Side-chain changes in a minibinder against a four-helix bundle protein

The starting design was a 63-residue minibinder of two helices joined by a loop, modelled lying against a largely helical face of a four-helix bundle protein from Chryseobacterium soldanellicola. All structures and binding outcomes described here were computed, and none was measured.

Target sequence: MVVNSFTLDMSYTKLDIYNTSFELFIETHRLTFKLPKHETYELGSQLRRSSDSVVTNIVEGYGRKTYKGELIRFSVYSQGSCDETVCHLSKLAILYPELNSEFKNKAEQYQLLGGKINNFIKYVQLSWRS

Starting design: SEAEELIKALERMLQRLARQLARAKAEAEDDDDDDDEEEIAFIEAMMKFVMPVIRELEEELES

A model of the two together, with the target as the first chain:
Amino acid sequence: MVVNSFTLDMSYTKLDIYNTSFELFIETHRLTFKLPKHETYELGSQLRRSSDSVVTNIVEGYGRKTYKGELIRFSVYSQGSCDETVCHLSKLAILYPELNSEFKNKAEQYQLLGGKINNFIKYVQLSWRS
Amino acid sequence: SEAEELIKALERMLQRLARQLARAKAEAEDDDDDDDEEEIAFIEAMMKFVMPVIRELEEELES
Repeated sequence: MVVNSFTLDMSYTKLDIYNTSFELFIETHRLTFKLPKHETYELGSQLRRSSDSVVTNIVEGYGRKTYKGELIRFSVYSQGSCDETVCHLSKLAILYPELNSEFKNKAEQYQLLGGKINNFIKYVQLSWRS
Repeated sequence: SEAEELIKALERMLQRLARQLARAKAEAEDDDDDDDEEEIAFIEAMMKFVMPVIRELEEELES
């Protein structure tokens, strides 16, 4: 009996990307409240918004299963939100040396997530041919 | 507070997912196929991951 590994890999990949993005959002959200109060509600708010957008775009893209172009479009939006999130984390790492390792670690995790999303986009483009 | 803000964000996410699930189920009743079932399962999996996090945050507020 041969299991269709293509279908299993795609479903697993989507769930892995979602779970990773969700966990990173939670952790990043909590991390922003370690900032001084004024920053928690300035750059912290921007960081929370961009990290939430990573998840939200993944959710929107999956709900468009019949349209390859829309799946790719929202995946690209999520990738852009990953880049924005890395930018915010990198700025905070510089501004708050006492939290540098935490912000750098989170930035690295978002960079890896962005890479997963990029690979997913390429996989969809090659596999669907439309 | 931190926990309250995060709960509100997660509740909004659940509301969005619930609407997507209802739509996906309605569409499946019209032309039920493998893609419909796959979408439903994925949305359910996403919602299932969110619920325990809300519960844990609510416990933090009570403690």

On the binder's first helix, Leu6, Ala9, Leu10 and Met13 covered a hydrophobic patch around target Phe22, Phe25 and Ile26. On the second, Phe42 rested against target Lys14, Leu15 and Tyr62, while binder Met46, Phe49, Val50 and Val53 gathered around target Tyr18 and Phe22. Salt bridges to target Arg30, Glu60 and Lys65 bordered this surface. Each variant was compared with its parent, the best design up to that point.

I'd call the first change, D35V, neutral for predicted binding. Binder Asp35, near the start of the second helix, had only grazed target Lys65, and valine made no lasting contact, so there seemed to be little at stake. The parent was kept.

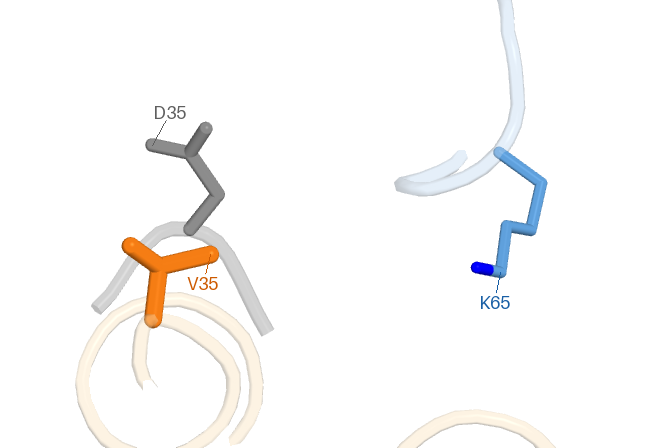
D35V beside target Lys65, with the old side chain in gray, the new one in orange and the target residue in blue. Only one of the repeated predictions is pictured each time, with dashes for its possible hydrogen bonds; a bond that most other predictions lack is treated as absent in the text.

In silico, D36S with E39A raised affinity for the target. On the binder's second helix, Asp36 had formed a salt bridge with target Lys65, and Glu39 had leaned on the same lysine. Serine hardly reached it, and alanine had no steady partner. These losses did not explain the gain, although thinning a very acidic stretch may have eased repulsion within the binder. Both changes were carried forward.

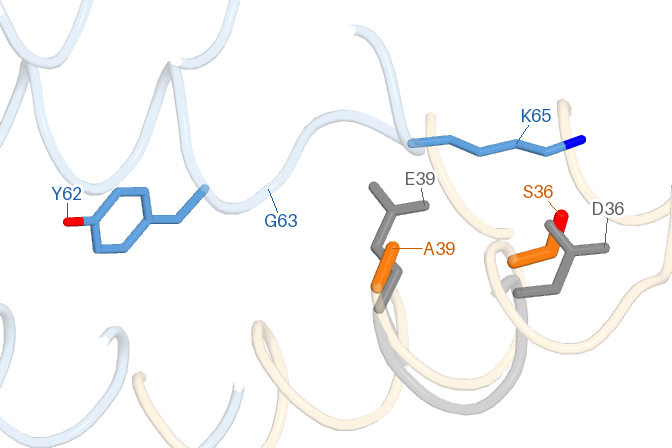
D36S and E39A with target Tyr62, Gly63 and Lys65.

E5V was evaluated next, and the predicted effect on binding was neutral. Glu5, on the binder's first helix, had touched target Phe33. Valine kept that contact and also reached target His29, but the extra contact brought no evident benefit, and the change was dropped.

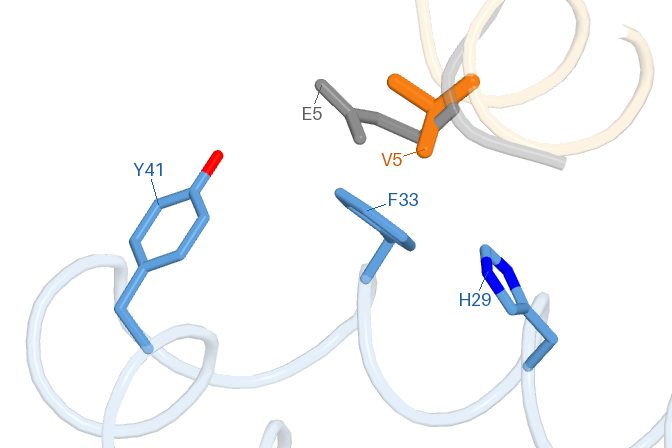
E5V with target His29, Phe33 and Tyr41.

I'd call A9L with Q20R, both on the first helix, a winner for predicted binding. Leucine offered target Phe25 a larger nonpolar surface than alanine had. Arginine preserved the glutamine's hydrogen bond to the backbone of target Val59 and added a salt bridge to target Glu60, though it came close to the like charge of target Arg64. Either better packing or the new charge pair could have been responsible, and both changes entered the parent.

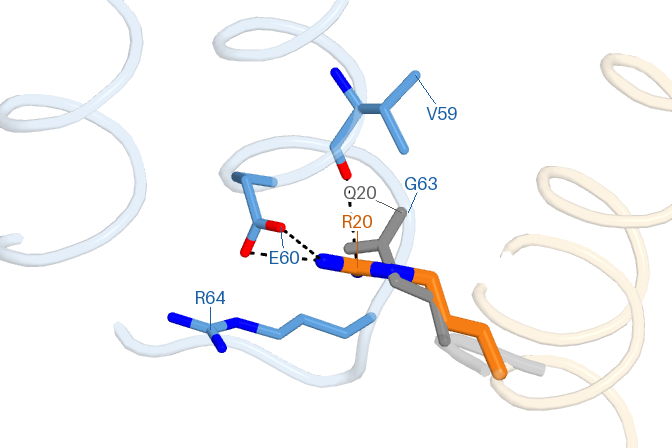
Q20R with target Val59, Glu60, Gly63 and Arg64.

In silico, E2L with F49H lowered affinity. At the tip of the first helix, leucine gave up a salt bridge to target Arg30 and lay against target Phe33, Thr40 and Tyr41. Histidine met the same target residues as binder Phe49 had, namely Tyr18, Asn19, Phe22 and Glu23, but with a smaller, more polar ring. The cost could not be assigned to either change, and neither was kept.

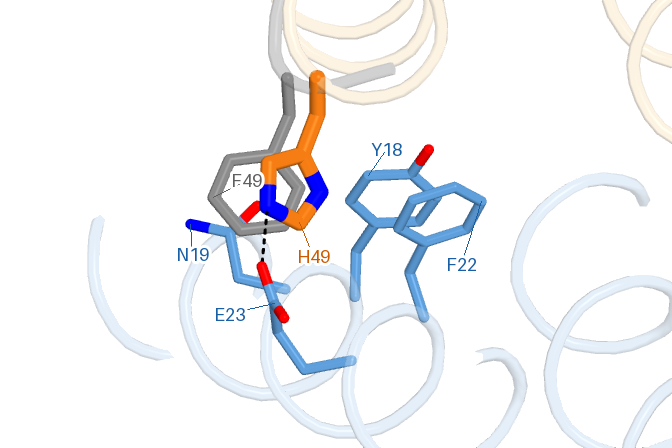
F49H with target Tyr18, Asn19, Phe22 and Glu23.

F49N was evaluated alone, and the computed call on binding was neutral. Asparagine still touched target Tyr18 and Phe22 but no longer reached Asn19 or Glu23, while binder Ser36 gained a hydrogen bond to target Lys65. An aromatic ring was apparently dispensable at position 49. The parent retained phenylalanine.

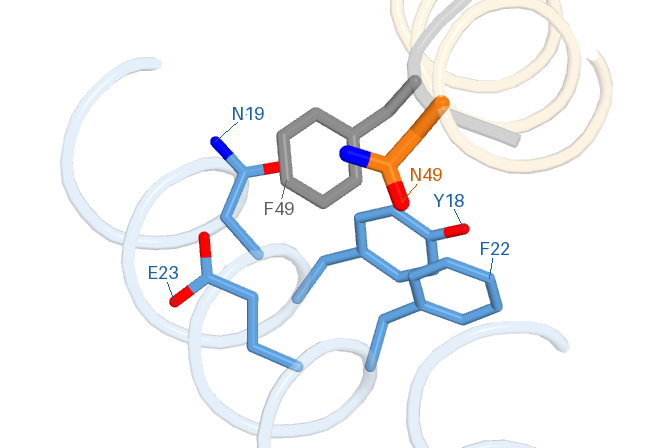
F49N with target Tyr18, Asn19, Phe22 and Glu23.

I'd call V53L with L57S a heavy loser for predicted binding. On the second helix, binder Val53 had fitted against target Phe22 and Ile26, whereas binder Leu57 only brushed target Arg30. The variant could not be placed reliably on the target, so its contacts were unknown. Leucine may have crowded the patch, or serine may have weakened the helix. The pair was discarded.

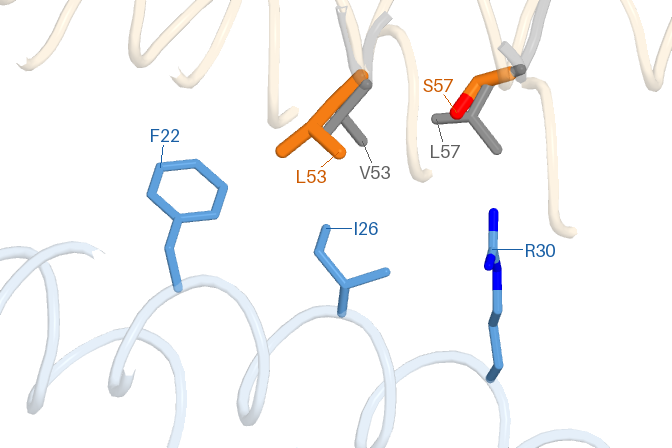
V53L and L57S with target Phe22, Ile26 and Arg30.

In silico, D33K with M46Y sharply lowered affinity. Asp33, in the binder's loop, had paired with target Lys65, and binder Met46 had lain against target Tyr18 and hydrogen-bonded to it through the backbone. Again no trustworthy arrangement of the complex emerged. A charge reversal beside a lysine and a rigid ring in place of flexible methionine were both plausible causes, and the parent stood.

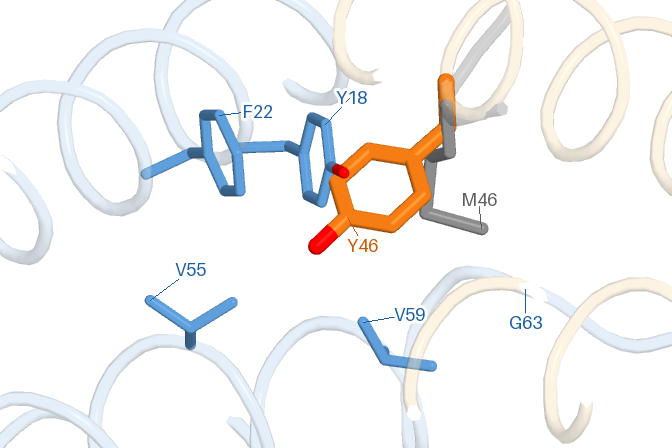
M46Y, with the variant laid onto the parent's pose, beside target Tyr18, Phe22, Val55, Val59 and Gly63.

When L10A was evaluated, the predicted effect on binding was favorable. Binder Leu10 had pressed on target Phe22 and Ile26, which alanine scarcely reached. Other first-helix contacts shifted: binder Glu5 and Leu6 gained target Phe33, and binder Leu9 gained target His29. Meanwhile Leu6 left target Phe25 and Ile26, and binder Glu2 lost its salt bridge to target Arg30. The smaller side chain perhaps let the helix settle into a better overall fit. This variant became the parent.

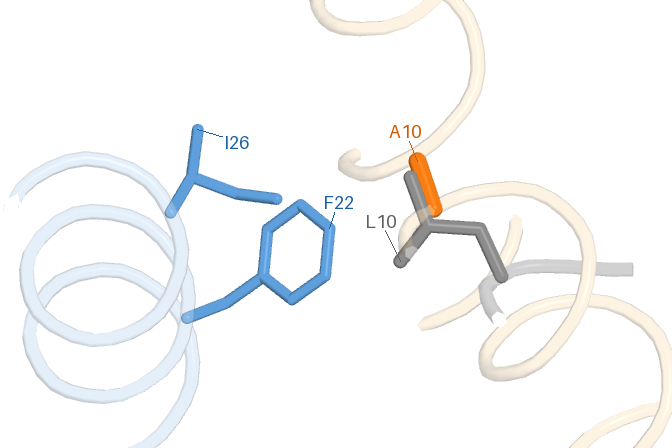
L10A with target Phe22 and Ile26.

I'd call L9F with A45I a loser for predicted binding, by a wide margin. Binder Leu9 had sat against target Phe25 and His29. Phenylalanine kept the former but reached to target Phe22, Asp52 and Val55, bringing a nonpolar ring beside a charged group. On the second helix, isoleucine touched target Leu15 just as alanine had. Added bulk at either site may have disturbed the fit, and both changes were rejected.

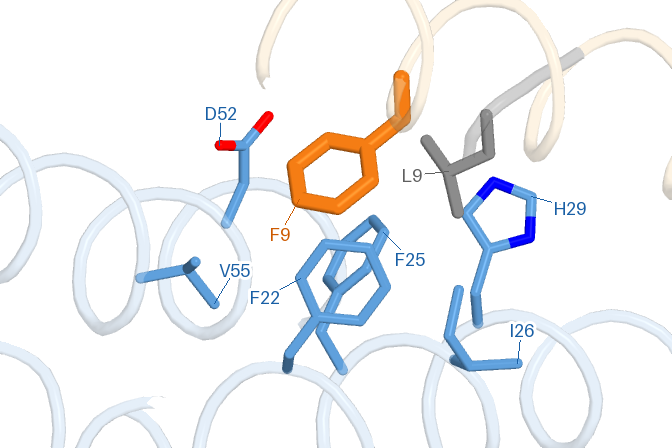
L9F with target Phe22, Phe25, Ile26, His29, Asp52 and Val55.

In silico, R20W with F49Q greatly reduced affinity. Tryptophan lay against target Tyr62 and Gly63, forfeiting the arginine's salt bridge to target Glu60, and binder Leu17 lost touch with target Val59. Glutamine kept most of the contacts of binder Phe49. Since the similar asparagine had been tolerated there in an earlier parent, suspicion fell on R20W, though it was never tested alone. Neither change was kept.

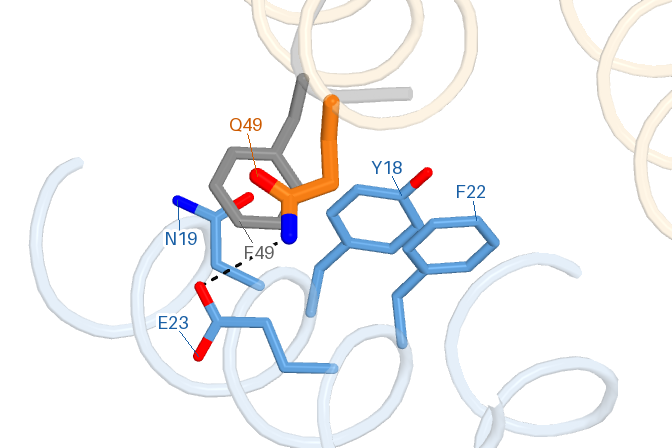
F49Q with target Tyr18, Asn19, Phe22 and Glu23.

I43Y was evaluated for its effect on binding, and the prediction was neutral. Ile43, on the binder's second helix, had rested on target Gly63. Tyrosine did the same and added hydrogen bonds to the backbone of target Val59 and Gly63. Those bonds may only have repaid the cost of taking the polar groups out of water. The parent was unchanged.

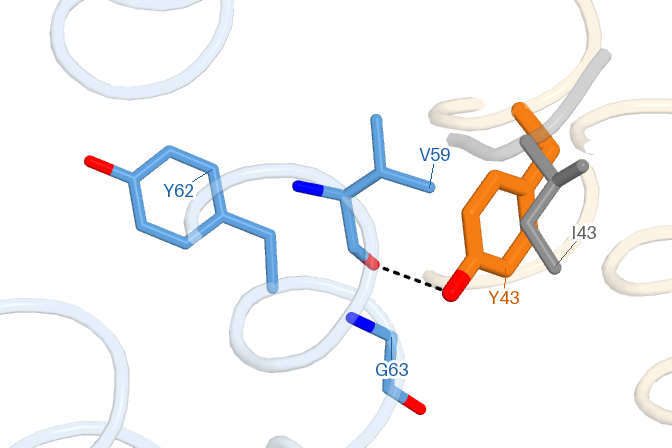
I43Y with target Val59, Tyr62 and Gly63.

I'd call L9H with D31E a large loss for predicted binding. In the binder's loop, glutamate preserved the aspartate's salt bridge to target Lys65. Histidine stayed on target Phe25 but lost His29, and other first-helix residues gave up contacts with target Phe33 and Phe22. A polar ring on the hydrophobic patch seemed the likelier cause, although the pairing left this unproven. The variant was set aside.

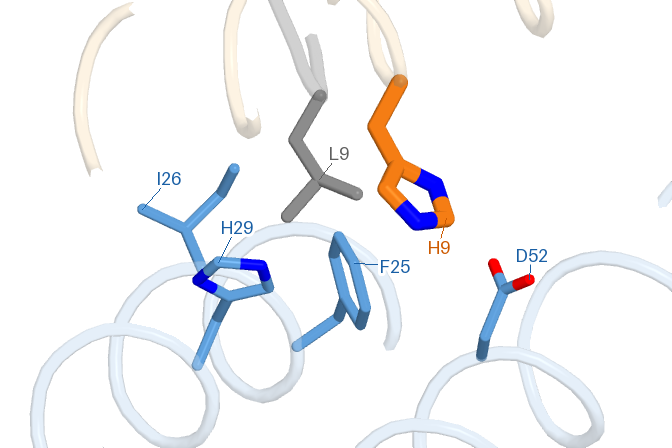
L9H with target Phe25, Ile26, His29 and Asp52.

In silico, D31A with F49M weakened binding. Alanine removed a salt bridge from the loop to target Lys65, and binder Asp35 also lost contact with that lysine. Methionine kept target Tyr18 and Asn19 but exchanged Phe22 and Glu23 for Leu15. Either the lost charge pair or the shifted packing could have mattered, and the parent was retained.

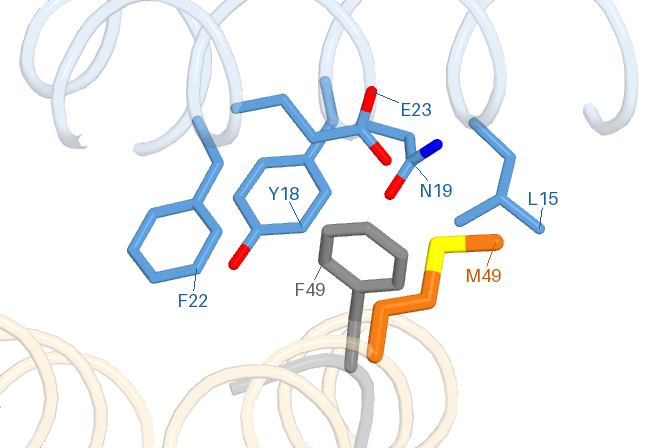
F49M with target Leu15, Tyr18, Asn19, Phe22 and Glu23.

V50T was evaluated, and the computed call on binding was favorable. Threonine, close to valine in size and shape, kept this second-helix position against target Phe22 and added a hydrogen bond to target Tyr18, while binder Phe49 ceased to touch that tyrosine. The gain probably came from supplying a polar partner without adding bulk. The change was carried forward.

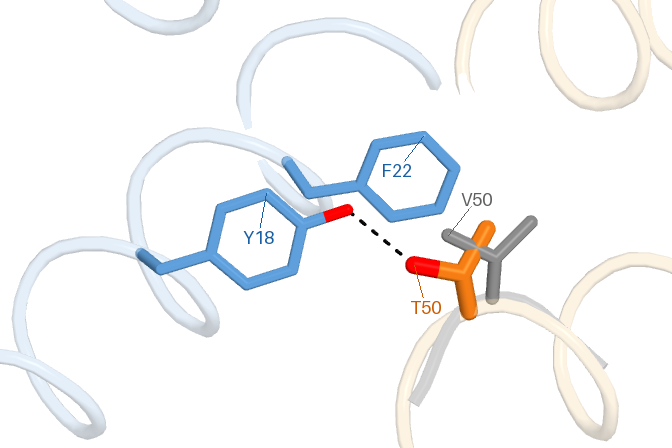
V50T with target Tyr18 and Phe22.

I'd call I43Q with L57Y a severe loser for predicted binding. Glutamine gave up the isoleucine's contact with target Gly63, and binder Arg20 no longer lay closely against target Glu60 and Gly63. Farther along the second helix, tyrosine reached target Ile26, where leucine had merely skimmed target Arg30. Loosening at one end or crowding at the other could have explained the result. Neither change was adopted.

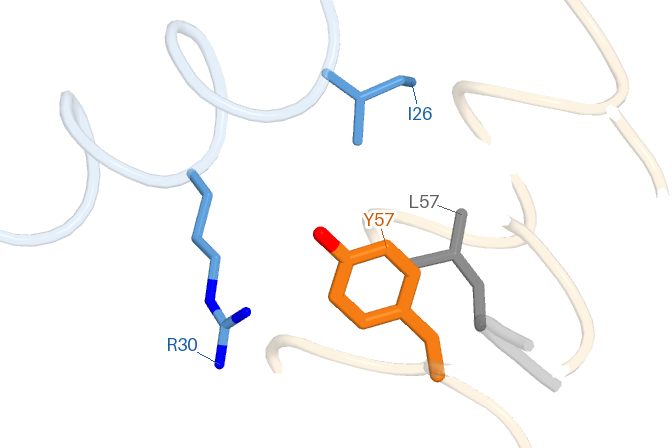
L57Y with target Ile26 and Arg30.

In silico, I43L with L57K lowered affinity steeply. Leucine maintained the contact with target Gly63, whereas lysine placed a positive charge near target Arg30. Repulsion was a reasonable inference, though the altered branching at position 43 could also have contributed. Since every variant lacking binder Leu57 had fared badly, that leucine may also have supported the binder's own fold. The parent stood.

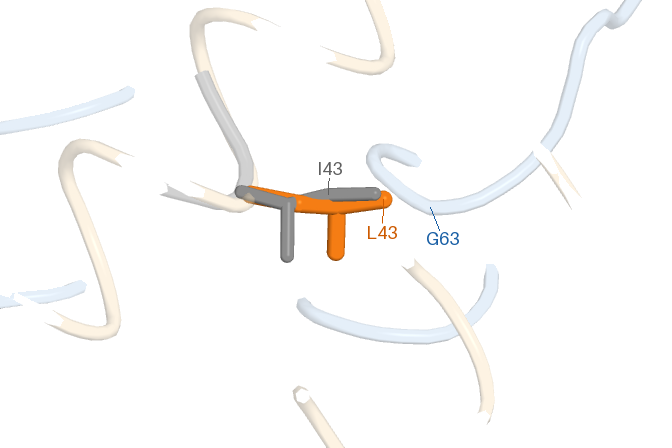
I43L with target Gly63.

E29A was evaluated, and the predicted effect on binding was neutral. At this position, late in the binder's first helix, neither glutamate nor alanine made steady contact with the target. Elsewhere, hydrogen bonds to target Lys65 appeared and binder Arg20 eased away from target Glu60, with no apparent net effect. The change was not kept.

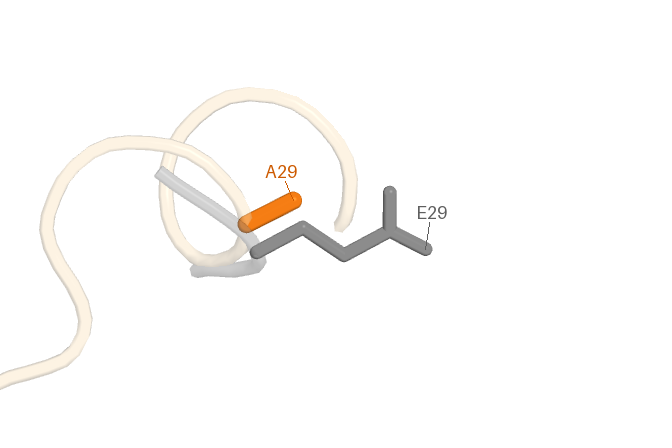
E29A, with no target residue near enough to be drawn.

The best design overall carried D36S, E39A, A9L, Q20R, L10A and V50T. It was predicted to bind far better than the starting design, and its interface was modelled with confidence.

Final design: SEAEELIKLAERMLQRLARRLARAKAEAEDDDDDDSEEAIAFIEAMMKFTMPVIRELEEELES

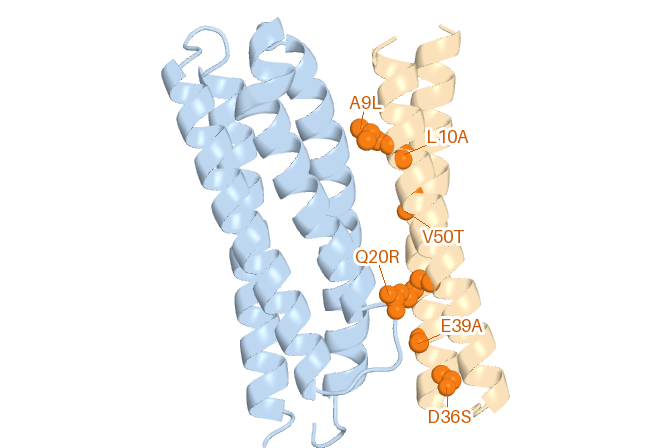
The final complex, with the target in pale blue, the binder in pale orange and the side chains that differ from the start as orange spheres.

Taken together, the predictions favored a binder that covered the target's hydrophobic face with side chains of fitting size. On the first helix, this meant Leu6 against target His29 and Phe33, Leu9 against target Phe25, Met13 against target Phe22 and Val55, Leu17 against target Val59, and a small alanine at position 10. On the second, Phe42, Ile43, Met46 and Val53 supplied nonpolar packing, and Thr50 offered a hydrogen bond to target Tyr18. Around the edge, the favored design matched charges: binder Arg16 and Arg20 with target Glu60, binder Asp31 and Asp33 with target Lys65, and binder Glu60 with target Arg30. Small, uncharged residues were preferred at binder positions 36 and 39, taken as a pair, while positions 5, 29, 35, 43 and 49 each tolerated a substitution without gain.

The warnings were less certain, because every predicted loss came from paired changes. They pointed to avoiding rings at binder positions 9 and 46, extra bulk at 45 and 53, removal of the charges at 2, 20, 31 and 33, and replacement of Leu57, including by a positive residue beside target Arg30. In these models, a close fit and well-placed polar partners counted for more than simply touching more of the target.